# Shaping a minibinder for a Chlorobium Rap1a domain protein

The target, a Rap1a immunity protein domain-containing protein from Chlorobium sp.: MKKILLVVTLCLLSFQTAQAEFKTGNGLVATWREYQKSCTGKTYNPNDDGFYTGYIAAVCDSSTHILFSIPEGATLGQACDVVGKWLDGHPEEWNKPAQQLVVKALKEAFPLGKKSAKRK

The starting binder, 93 residues long: SIIDALEEIIDTLEDMRDELRDVLAALLEESNIPEENALLYYNQGKLSPEAQSVYSTLRTLARMERQARRARNAARAARRASGGGSGGSSRNR

This is the structural model for those sequences.
Amino acid sequence: MKKILLVVTLCLLSFQTAQAEFKTGNGLVATWREYQKSCTGKTYNPNDDGFYTGYIAAVCDSSTHILFSIPEGATLGQACDVVGKWLDGHPEEWNKPAQQLVVKALKEAFPLGKKSAKRK
Amino acid sequence: SIIDALEEIIDTLEDMRDELRDVLAALLEESNIPEENALLYYNQGKLSPEAQSVYSTLRTLARMERQARRARNAARAARRASGGGSGGSSRNR
Repeated sequence: MKKILLVVTLCLLSFQTAQAEFKTGNGLVATWREYQKSCTGKTYNPNDDGFYTGYIAAVCDSSTHILFSIPEGATLGQACDVVGKWLDGHPEEWNKPAQQLVVKALKEAFPLGKKSAKRK
Repeated sequence: SIIDALEEIIDTLEDMRDELRDVLAALLEESNIPEENALLYYNQGKLSPEAQSVYSTLRTLARMERQARRARNAARAARRASGGGSGGSSRNR
């Protein structure tokens, strides 16, 4: 009886910890600032710099050729700069979920290509 | 040739991807989900079952396309190296 209750409780706790808390644009902008400092040789927070770079990379990995199309020659640094400059230009949207803003910025800069544009 | 076969595979993957992107776009429109929210909803499991499946398939196709392009590019480089002489090593990120 008690062992079964313990297992059910552990399963429920495991389920509840599966959701990662979602960052807003305000939080993402804070990490973008540290990324910029890193790029210009200033003192920076390496955890926030790494978070920004990893966050953009994860969105690119999950969405390129689906929601937007990163060109074959483009670098992760280029994508990071595109997103950061978009955020700087849109402070009215910073209360929205960070994933939404990253996708929106990358769709604007790297729209999906036309169908059959690469036909033989 | 191996390069010709890889190019055929890449073209097929691109065609499948393009068709499935249209299917995804239609499913998002039916659900009134803006495309900028699609990744967020996908990660939360909140897309329709059909859209979840199509998005997952698109991710698989994208990975296969990247692998095929890397293989095609490596084959081209090997052909060039065997016909053109010595090359330098490089490591970059």

The site spans two stretches of the target, one from V59 to L67 and another from P97 to K107, with L112 nearby. The binder's second helix reaches across both, while its first and third helices meet the target loop carrying H65 and I66.

All structures and changes in binding here come from computation, not measurement. Each trial makes one or more swaps in the working design, the best binder so far.

## Trial 1: L39M

May I ask whether L39M is bad news for binding?

Yes, it is predicted to be very bad news. L39, on the binder's second helix, nestles among target V59, S62, Q99 and V103, and with methionine no reliable binding arrangement emerges. Both side chains are hydrophobic, so leucine's branched shape probably matters too. The swap is dropped.

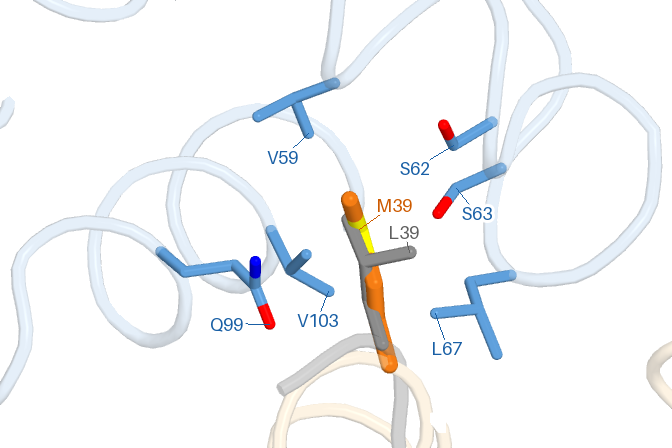
L39M beside target V59, S62, Q99 and V103, with the old side chain gray, the new one orange and target residues blue. Here and below, any dashes link polar atoms that lie close in one sampled model; the discussion ignores those that don't recur across predictions.

## Trial 2: D18E, R21K, D22N and L39S

Does the variant with D18E, R21K, D22N and L39S retain less affinity than the working design?

Yes, its predicted affinity is far lower. On the first helix, D18 originally grazes target S116, R21 rests against I66 and L112, and D22 pairs with K115. The variant cannot be placed with confidence and is discarded. Small, polar serine is a plausible culprit at position 39, though no swap is isolated.

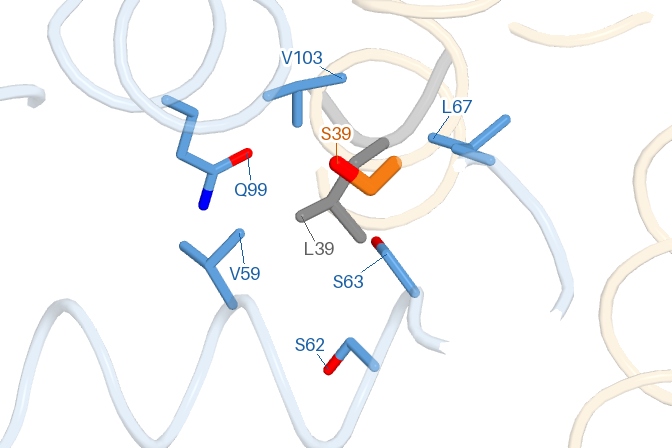
L39S, overlaid on the earlier design's pose, near target V59, S62, Q99 and V103.

## Trial 3: L39K

What is the effect of L39K on binding?

Negative, and strongly so in the prediction. Leucine's snug fit gives way to an uncertain placement, perhaps because lysine would bury a charge against target V59 and V103. Leucine stays.

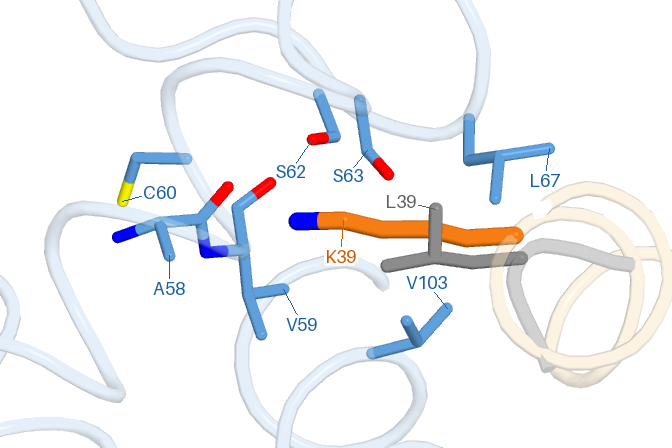
L39K, overlaid on the earlier design's pose, near target V59, S62, L67 and V103.

## Trial 4: D11Q

Can you tell me if D11Q compromises binding?

No, predicted binding is essentially intact. D11, on the first helix, has no lasting contact with the target, and glutamine only brushes target R119. With little apparently at stake here, the working design keeps D11.

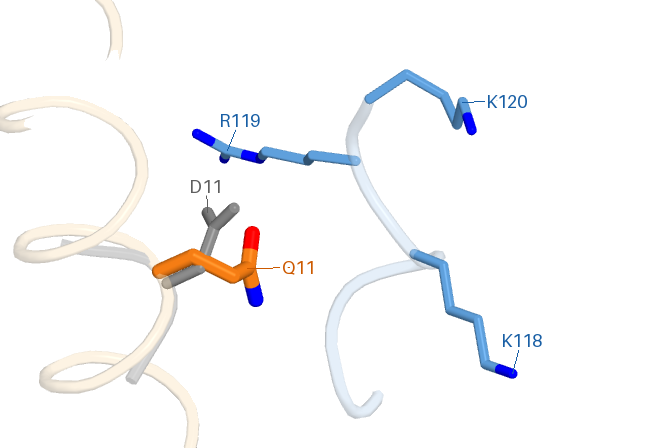
D11Q with target K118, R119 and K120.

## Trial 5: A62V

Is A62V bad news for the binder?

No, the prediction is good news. Alanine on the third helix hardly reaches target T64, whereas valine settles against target H65. Its extra methyl groups probably fill spare room beside the loop. A62V joins the working design.

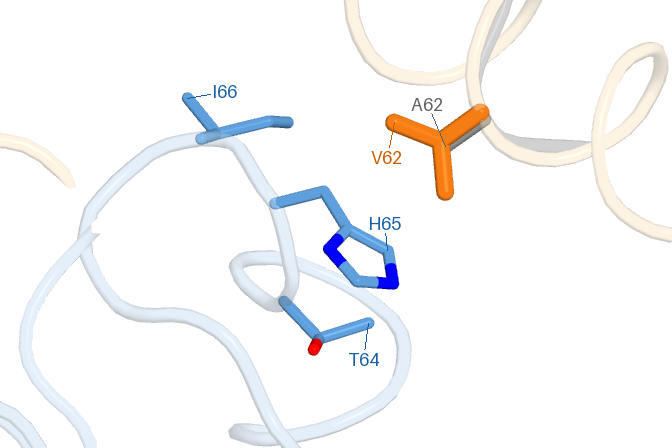
A62V beside target T64, H65 and I66.

## Trial 6: R21F

Does the R21F variant hold less affinity than the working design?

Yes, it is predicted to hold less. Phenylalanine keeps arginine's contacts with target I66 and L112 but cannot make its hydrogen bond to the H65 backbone. Elsewhere, binder V62 gains contact with I66, while binder L40 loses its backbone hydrogen bond to target Q99. The lost bonds may outweigh the added packing. R21 stays.

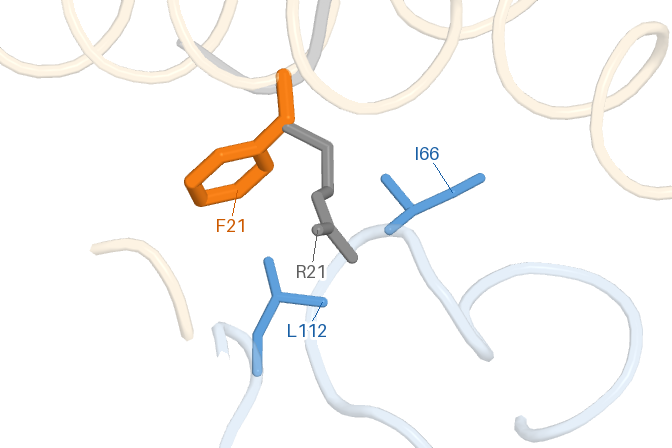
R21F near target I66 and L112, with the old binder overlaid on the new pose.

## Trial 7: N37L

How does N37L affect binding?

Positively, according to the prediction. Asparagine on the second helix hydrogen-bonds to target Q100, and leucine leans against that same residue instead. Glutamine has a nonpolar stem beneath its polar tip, and covering it may be worth more than a hydrogen bond that water can also supply. N37L is carried forward.

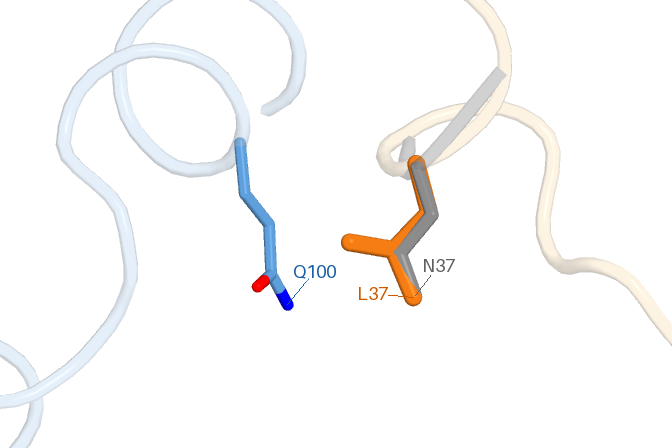
N37L beside target Q100.

## Trial 8: E8S, E14D, E36Q and L39Q

Do E8S, E14D, E36Q and L39Q together compromise binding?

Yes, predicted binding is severely compromised. Beforehand, binder E8 has no regular partner, E14 forms a salt bridge with target K118, E36 lies against Q100 and K104, and L39 occupies its usual niche. Afterward, no dependable complex emerges. Polar glutamine at 39 is a natural suspect, but the other swaps may contribute. None is kept.

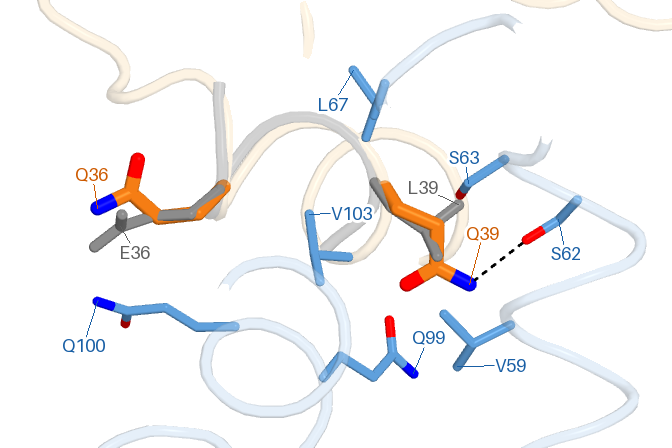
L39Q and E36Q with target V59, S62, Q99, Q100 and V103.

## Trial 9: L58M, R59M, R66L and Q67E

May I ask if combining L58M, R59M, R66L and Q67E is bad news for binding?

No, it is predicted to be good news. On the third helix, M58 preserves leucine's contact with target I66, and M59 adds I66 while still touching S62. Both arginines' salt bridges to target D61 disappear, leaving L66 without a steady partner; position 67 has none before or after. Binder R21 moves its hydrogen bond from the target's H65 backbone to that of I66 and approaches the similarly charged K107.

Better nonpolar coverage of I66 may explain the gain, but no single swap can take the credit. All four enter the working design.

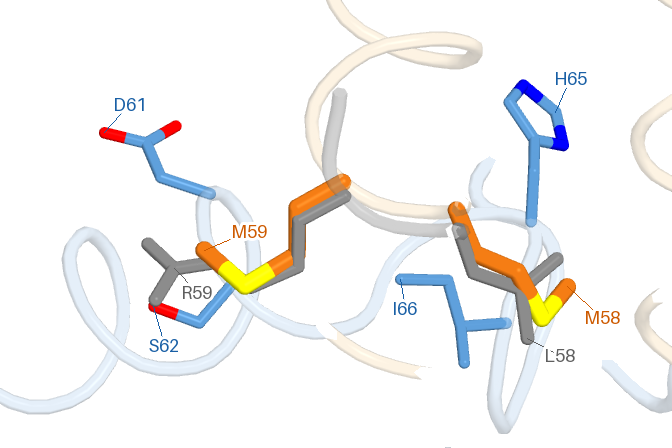
R59M and L58M with target D61, S62, H65 and I66.

## Trial 10: E29D

Does the E29D variant retain less affinity for the target?

No, its computed affinity is about the same. Neither acid at this first-helix position stays in touch with the target. Binder R17 gains a hydrogen bond to target H65, and binder D22 a salt bridge to K115, without evident benefit. E29 remains.

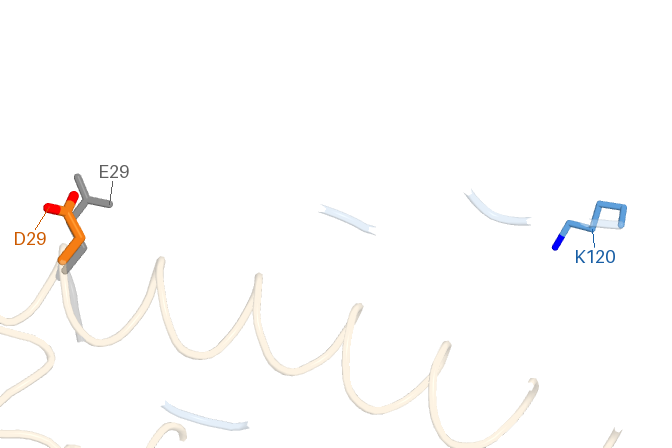
E29D with target K120.

## Trial 11: R17H

What is the effect of R17H?

Negative, as modelled. Histidine on the first helix preserves arginine's contact with target H65 and adds a hydrogen bond to its backbone. Binder D18 and D22 engage target K115, while R21 shifts its hydrogen bond from the target's I66 backbone to that of G113 and leaves K107. These contacts do not explain the decline. R17 is kept.

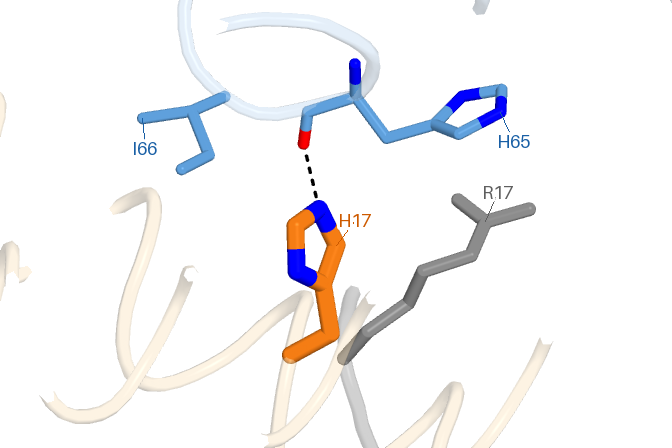
R17H beside target H65 and I66.

## Trial 12: E35D, E36D, M58L and A75Y

Can you tell me if combining E35D, E36D, M58L and A75Y compromises binding?

No, predicted binding is about unchanged. D35 maintains the salt bridge to target K107. D36 loses touch with target V103 but stays against Q100 and K104, adding a hydrogen bond to Q100. L58 still meets target I66, and position 75 remains unengaged. Binder R21 returns its hydrogen bond from I66 to the H65 backbone, moving away from K107.

The shorter acids appear adequate in this combination, but the working design stays as it is.

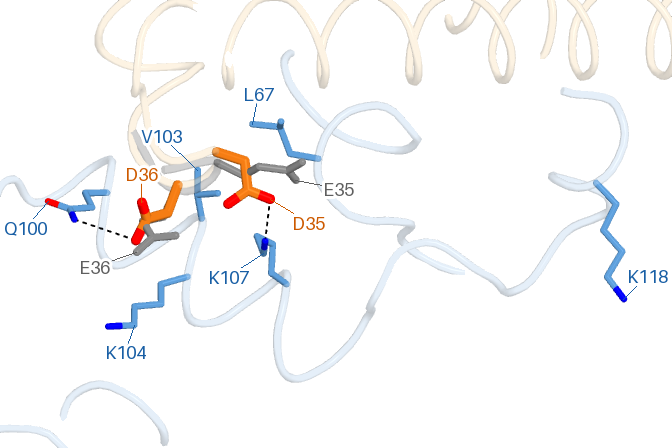
E36D and E35D with target Q100, V103, K104 and K107.

## Trial 13: E29Y

Would E29Y be bad news for binding?

No, the prediction is neither good nor bad. Tyrosine, like glutamate, finds no lasting partner on the target, which suggests that position 29 lies outside the interface. The swap is not adopted.

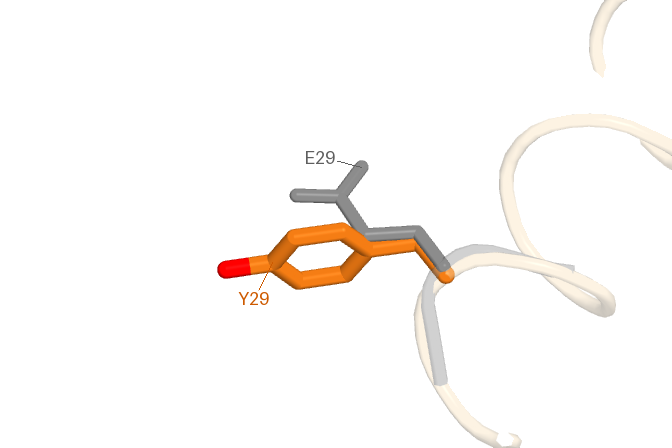
E29Y, with the old binder overlaid on the new pose and no target residue near enough to draw.

## Trial 14: E36R

Does the E36R variant keep less affinity than the working design?

Yes, it is expected to keep far less. Glutamate lies against target Q100, V103 and K104, but with arginine the binder has no convincing placement. A positive charge beside K104 may be repelled. The swap is rejected.

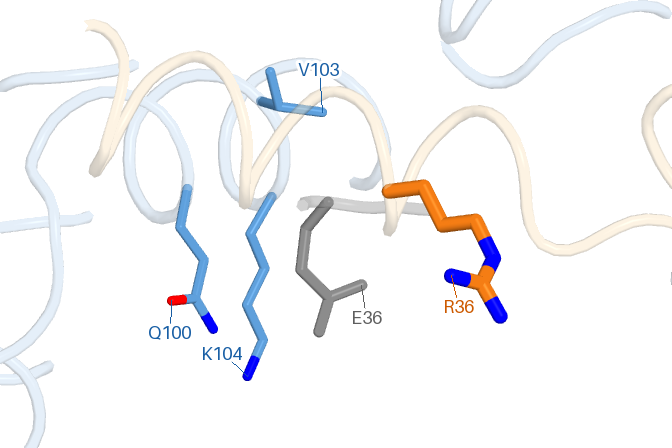
E36R, overlaid on the earlier design's pose, near target Q100, V103 and K104.

## Trial 15: E36L

Which word describes the effect of E36L on binding?

Negative, by a large predicted margin. Leucine might seem suited to target V103, yet no trustworthy interface replaces the one made with glutamate. Since leucine is neutral, losing the acid may itself be costly. E36 stays.

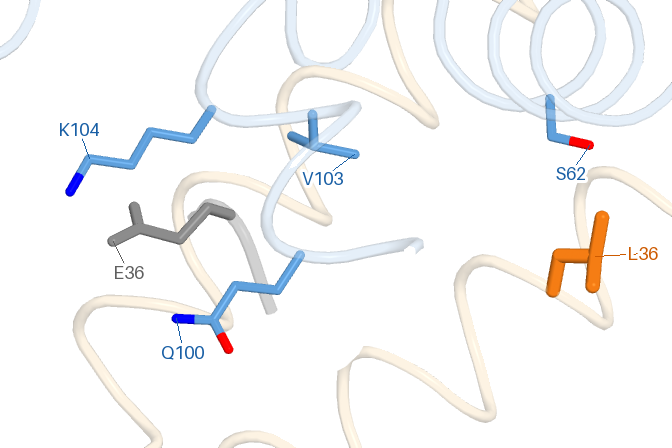
E36L, overlaid on the earlier design's pose, near target S62, Q100, V103 and K104.

## Trial 16: E36I

Does E36I compromise binding?

Yes, modelled binding is badly compromised, and the swap is dropped. Glutamate's contacts with target Q100, V103 and K104 again give way to an unresolved complex. Of the replacements tried here, only aspartate appears in a variant that holds up. This suggests a need for negative charge near K104, although no salt bridge to it is modelled.

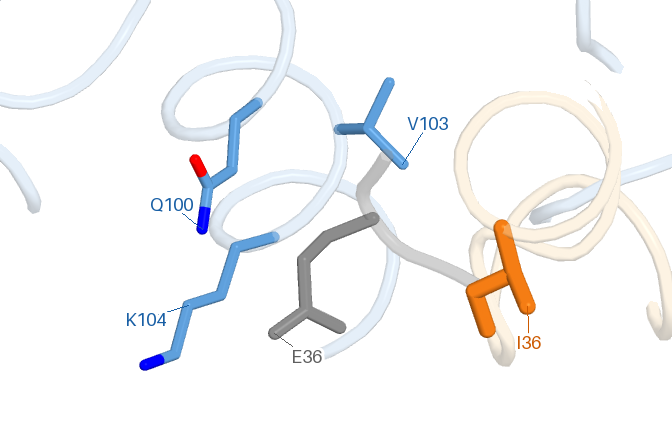
E36I, overlaid on the earlier design's pose, near target Q100, V103 and K104.

## Which design comes out best?

The design from trial 9, carrying N37L, L58M, R59M, A62V, R66L and Q67E, is predicted to bind far better than the starting binder, with a confidently modelled interface.

Its sequence: SIIDALEEIIDTLEDMRDELRDVLAALLEESNIPEELALLYYNQGKLSPEAQSVYSTMMTLVRMELEARRARNAARAARRASGGGSGGSSRNR

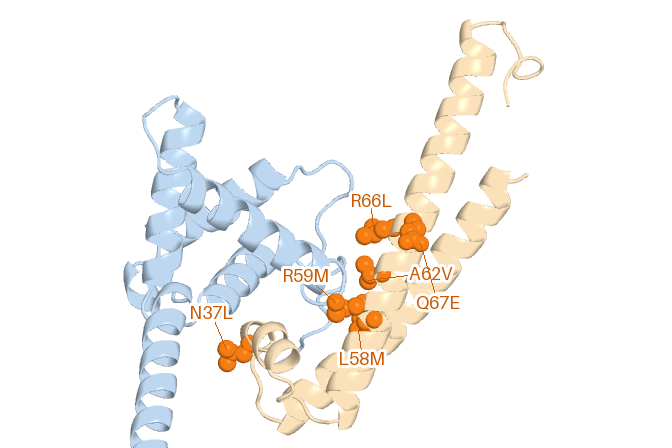
The final complex, with the target pale blue, the binder pale orange and side chains that differ from the start as orange spheres.

## What does this target want from a binder?

On the binder's second helix, the predictions favor leucine at 39 against target V59 and V103, an acid at 36 beside K104, and leucine at 37 against Q100. An acid at 35 pairs with target K107. Binder A38, L40, N43 and the third helix's Y55 also contact the target, though their preferences are untested.

Around target H65 and I66, the predictions favor binder arginines at 17 and 21, valine at 62, and methionine or leucine at 58. Methionine at 59 is supported only as part of a group, which also shows that the salt bridges to target D61 can be given up. The swaps at binder positions 11 and 29 make little predicted difference.

The swaps to avoid, on these predictions, are phenylalanine at 21, histidine at 17 and, above all, a positive or hydrophobic side chain at 36 or a replacement for L39, even one as mild as methionine.